# Editing a minibinder against a protein tyrosine phosphatase

Target phosphatase: MSASLSHSSPRVLIVCLGNICRSPSAEAVFRKRAEDAGLAIEVDSAGTYGGHAGARPDARAQAAGERRGYDFSNIYARQITASDFSYFSHILAADKQNLADLSAICPAEHRHKIALLLSKSEGGEGQEVPDPYYGTEQGFEQVLDLVESACDAWLADVR

Starting binder, 88 residues: ERDFRSDREFRRAFERILERRDFEGAFRFIRRYAGSRYFEENALYMDQYIYQNYVYNPRYSLEDRFRFMDVAVEGEREFERVYGRSPR

This is the structural model for those sequences.
Amino acid sequence: MSASLSHSSPRVLIVCLGNICRSPSAEAVFRKRAEDAGLAIEVDSAGTYGGHAGARPDARAQAAGERRGYDFSNIYARQITASDFSYFSHILAADKQNLADLSAICPAEHRHKIALLLSKSEGGEGQEVPDPYYGTEQGFEQVLDLVESACDAWLADVR
Amino acid sequence: ERDFRSDREFRRAFERILERRDFEGAFRFIRRYAGSRYFEENALYMDQYIYQNYVYNPRYSLEDRFRFMDVAVEGEREFERVYGRSPR
Repeated sequence: MSASLSHSSPRVLIVCLGNICRSPSAEAVFRKRAEDAGLAIEVDSAGTYGGHAGARPDARAQAAGERRGYDFSNIYARQITASDFSYFSHILAADKQNLADLSAICPAEHRHKIALLLSKSEGGEGQEVPDPYYGTEQGFEQVLDLVESACDAWLADVR
Repeated sequence: ERDFRSDREFRRAFERILERRDFEGAFRFIRRYAGSRYFEENALYMDQYIYQNYVYNPRYSLEDRFRFMDVAVEGEREFERVYGRSPR
């Protein structure tokens, strides 16, 4: 039986470095778009780094996402845990550094779950979501554009 | 503060601490100079320097990169504590 048949209710974890900019935006987008499409998908986000644990998403990320109708109200930063690798069916990294760091700590039996968030996007193999933290407001809009495109591609795949 | 003659000298002192991977020294440096004009003027530079040279540098181990991030986060927290705003 293929892995896609074993995930009638996919569990998606989106991972970036700090879980304050990119992965919270992706979580909010995935949750709303899955909900709008009537898909039974569990979505969460985490960071490879734990130093922001308990923090709300970056105010700029929230502002940009909320202007597009996304809800950040219950998102708090956390570090990925060992149990996340077994619990989630898909673990989607924002960039190649996140991917490498996840691969280094992920048990071998779960490594097949890890992929780049943008890997399903048109022309997206190897593409990354840039870290907007030290950039302008435009960087947060760019994150949302990339995440929305990736989300549509992944939701089509995860059905 | 009379410990430094210029922003460049202040920045270089911090950079040398990081080059030695002296994370406790980096925390002491931040706490010592929090509230000074040099720290206020250079906190953003210090943050970006850590990310560009260490956090995004794959030659360093995951553990070391996270310790460098701890220094960056401490600097941000100290800045917010003292000045009531983000260094950005």

The starting binder meets the target mainly through two helices. Helix 3 lies against target Y134 and reaches target D131. Helix 4 covers target L17, T48 and Y49, with polar contacts to target G51, D101 and Y133. The binder's tail ends beside target R60.

All structures and binding outcomes here are computational predictions, not measurements. Each mutant is made from, and compared with, the best design so far, called the template. Residues belong to the binder unless marked as the target's.

## The two helices and the tail

The first mutant changes V to G at position 55 and M to I at position 69. V55 grazes target L17, while M69 rests on target L17 and Y49. The mutant is predicted to bind much more weakly. It has no reliable pose; glycine may loosen helix 3, or branched isoleucine may fit poorly where flexible methionine lay.

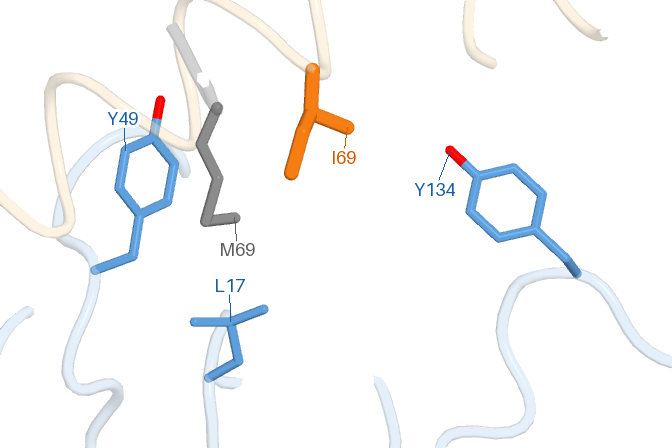
M to I at position 69, overlaid on the template's pose, with the old side chain gray, the new orange, and target L17, Y49 and Y134 blue. These views use one predicted model apiece and draw its polar contacts as dashes; the description keeps to bonds found in a majority of the models.

Next come L to R at position 62, E to D at position 76 and R to F at position 88. L62 touches target D101, E76 hydrogen-bonds to target Y133, and R88 lies against target R60 and Y133. Predicted binding is tighter, and this becomes the template. R62 and D76 keep those partners, F88 contacts target R60, Y133 and Y134, and the V55 backbone gains a hydrogen bond to target Q97. Removing repulsion between two arginines plausibly helps, though no edit is isolated.

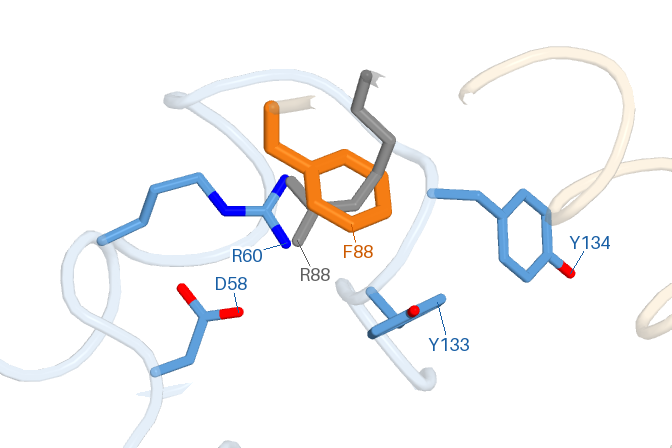
R to F at position 88, beside target R60, Y133 and Y134.

## Helix 3 and the target loop around Y134

This mutant changes Y to F at positions 51 and 56. Y51 leans on target Y133 and Y134; Y56 touches target L17 and Q97 and hydrogen-bonds to target R22 and D131. The pair is predicted to bind far more weakly, with no dependable placement. Phenylalanine lacks the hydroxyl for those bonds, but either edit could be responsible.

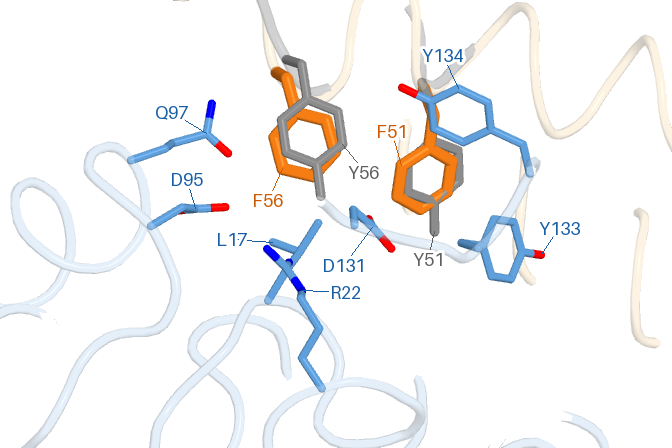
Y to F at positions 51 and 56, overlaid on the template's pose near target R22, D131, Y133 and Y134.

Y to H at position 56 comes with D to S at position 70. Y56 bridges target R22 and D131, and D70 hydrogen-bonds to target Y49. Much weaker binding is predicted, and the pose is uncertain. Both replacements are shorter and may fail to reach these partners.

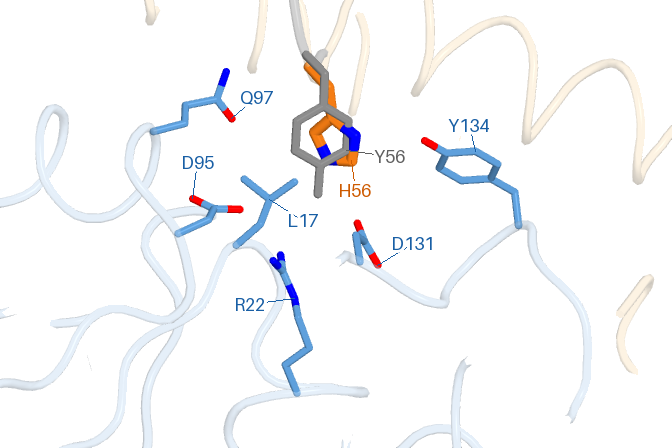
Y to H at position 56, overlaid on the template's pose near target R22 and D131.

Another mutant combines S to T at position 36, a loop site without steady target contact, and Q to P at position 52, which touches target Y134. It is predicted to bind more tightly, so both edits are carried forward. Neither position changes partners. Elsewhere, R65 gains a hydrogen bond to target Q97 and V73 meets target H52, while D70 loses its backbone bond to target Y49. Proline may subtly reshape helix 3, but the local contacts do not explain the gain.

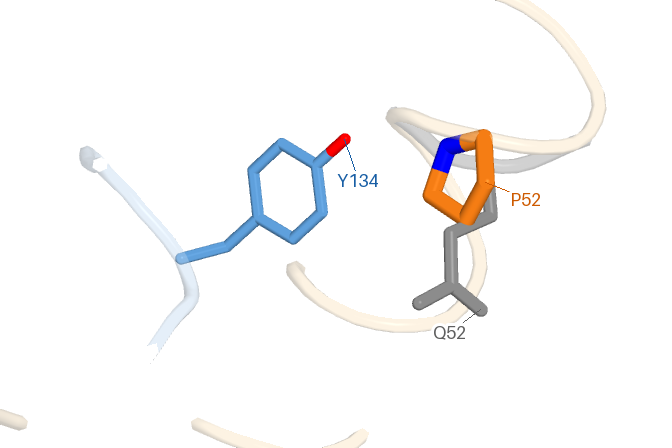
Q to P at position 52, beside target Y134.

## Around target Y49, Q97 and Y134

The next edits are Q to F at position 48, F to I at position 66 and D to W at position 70. Q48 hydrogen-bonds to the backbone of target Y134, F66 covers target T48 and Y49, and D70 bonds to target Y49. This mutant is predicted to bind much more weakly and cannot be placed reliably. Lost hydrogen bonds and altered bulk could both contribute.

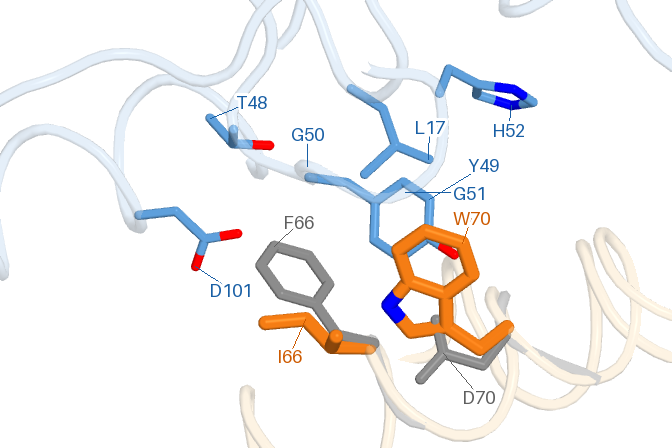
F to I at position 66 and D to W at position 70, overlaid on the template's pose near target T48 and Y49.

Now Y to F at position 51 appears alone, altering the ring that touches target Y133 and Y134. Predicted binding is far weaker. F51 retains only target Y134, and the hydrogen bonds from V55 to target Q97 and Y56 to target R22 disappear. The hydroxyl seems to help seat helix 3, although it has no evident hydrogen-bond partner on the target.

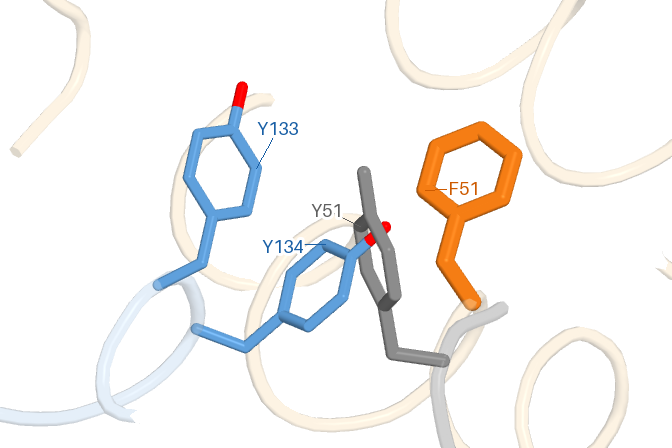
Y to F at position 51, beside target Y133 and Y134.

L to I at position 44 is paired with D to Y at position 70. L44 brushes target Y134, and D70 bonds to target Y49. The mutant is expected to bind much more weakly, with no trustworthy pose. Another replacement of D70 suggests that aspartate matters here, but companion edits prevent a firm conclusion.

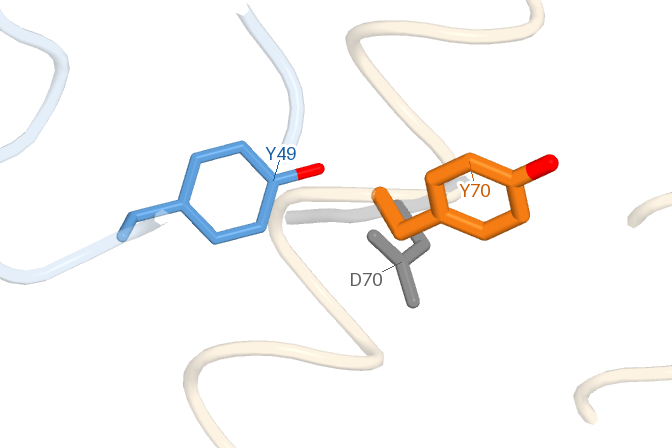
D to Y at position 70, overlaid on the template's pose near target Y49.

V to I at position 55 accompanies R to N at position 62. The V55 backbone bonds to target Q97, and R62 lies against target D101. The prediction is much weaker binding and an unresolved placement. Isoleucine may crowd its neighbours, or asparagine may forfeit attraction to the acidic target residue.

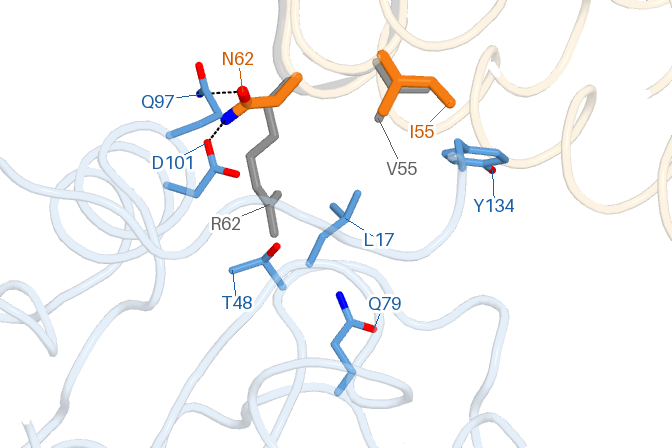
R to N at position 62 and V to I at position 55, with target L17, Q97 and D101.

D to G at position 47 removes a side chain that only skims target Y133 and Y134. This mutant is predicted to bind more tightly and becomes the template. G47 hardly contacts the target, but L44 now settles against target Y134 and D76 hydrogen-bonds to it, while P52 loses contact. Removing aspartate may let the neighbours fit better around that ring.

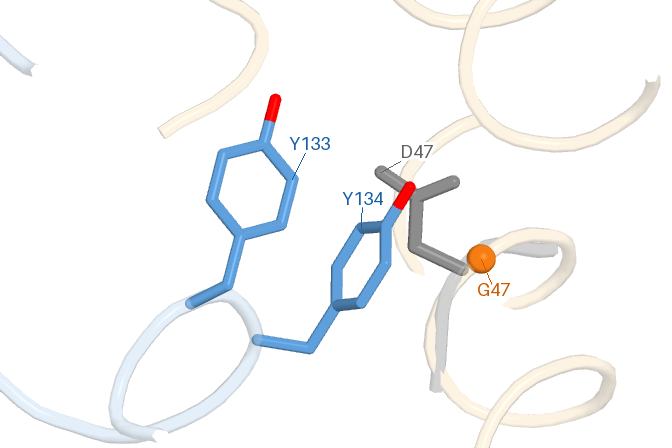
D to G at position 47, near target Y133 and Y134.

## Target L17 and the surrounding surface

F to L at position 66 replaces the ring covering target T48 and Y49. Predicted binding weakens. L66 keeps only target Y49, although R62 gains a hydrogen bond to the backbone of target T48. Leucine probably covers this patch less fully.

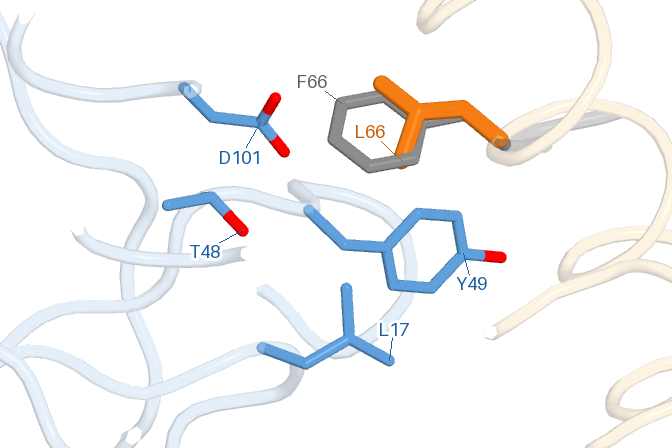
F to L at position 66, beside target T48 and Y49.

The following mutant changes M to A at position 69, D to S at position 70 and F to M at position 88. M69 touches target L17 and Y49, D70 bonds to target Y49, and F88 meets target R60, Y133 and Y134. It is predicted to bind far more weakly. No clear pose emerges, perhaps because two patches lose packing together.

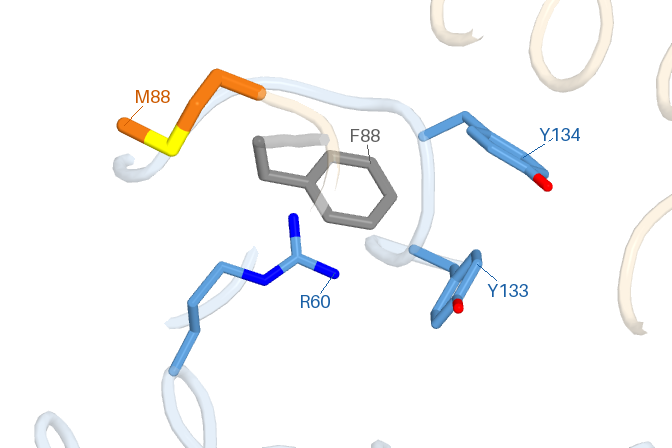
F to M at position 88, overlaid on the template's pose near target R60, Y133 and Y134.

Q to M at position 48 comes with R to Y at position 65. Q48 bonds to the backbone of target Y134; R65 bonds to target Q97 and forms a salt bridge with target D101. The mutant is predicted to bind more weakly. M48 keeps packing but loses the hydrogen bond, while Y65 touches target Q97 and hydrogen-bonds to target D101 without pairing charges. Y56 and D70 also lose some packing. Either edit could account for the decline.

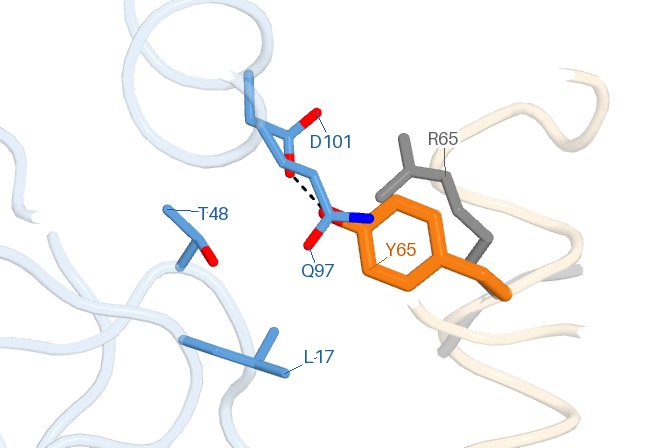
R to Y at position 65, beside target Q97 and D101.

M to Y at position 69 alters the side chain lying on target L17 and Y49. Weaker binding is predicted. Y69 keeps both partners and adds a hydrogen bond to target H52, but Y56 loses contact with target Q97. The rigid ring may shift the interface enough to outweigh its new bond.

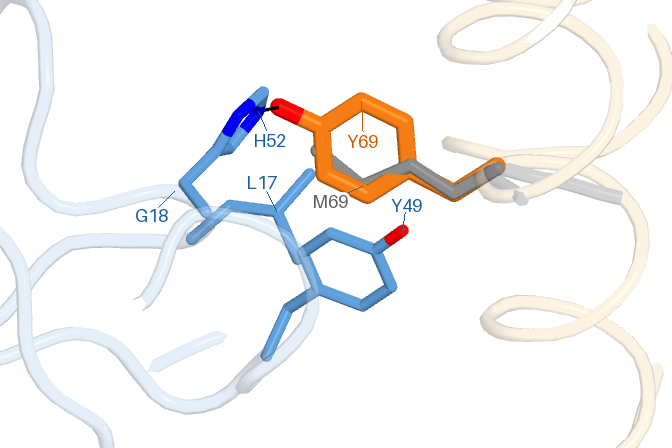
M to Y at position 69, with target L17, Y49 and H52.

Y to D at position 56 replaces the ring contacting target L17, R22, Q97 and D131. This mutant is predicted to bind much more weakly. D56 loses those contacts and sits near the similarly charged target D95. Y51 also parts from target Y133, and V55 and R65 lose their bonds to target Q97. Lost contacts and repulsion probably compound each other.

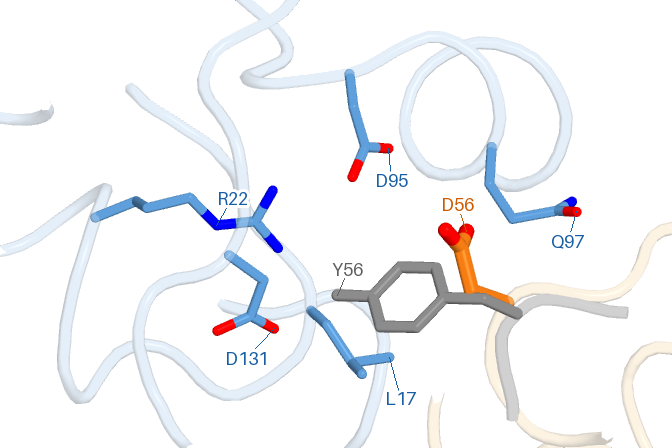
Y to D at position 56, near target R22, D95 and D131.

## The whole interface

The best design carries S to T at position 36, D to G at 47, Q to P at 52, L to R at 62, E to D at 76 and R to F at 88. It is predicted to bind much more tightly than the start, with a confidently modelled interface.

Final binder: ERDFRSDREFRRAFERILERRDFEGAFRFIRRYAGTRYFEENALYMGQYIYPNYVYNPRYSREDRFRFMDVAVEGDREFERVYGRSPF

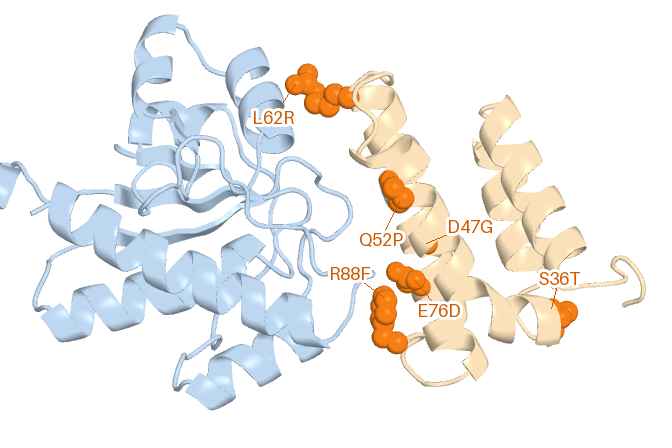
The final complex, with the target pale blue, the binder pale orange and side chains that differ from the start as orange spheres.

On helix 3, the predictions favor tyrosine at 51, against target Y133 and Y134, and at 56, bridging target R22 and D131. Glycine is preferred to aspartate at 47. On helix 4, they favor an aromatic ring at 66 and flexible methionine at 69 over target Y49.

Combined edits support, less firmly, hydrogen-bonding Q48, D70 and D76, positive R65 beside target D101, and neutral, aromatic F88 beside target R60. The predictions discourage placing like charges together, stripping the hydroxyl from Y51, shrinking the rings at 56 or 66, and putting a bulky ring at 69 even when it adds contacts.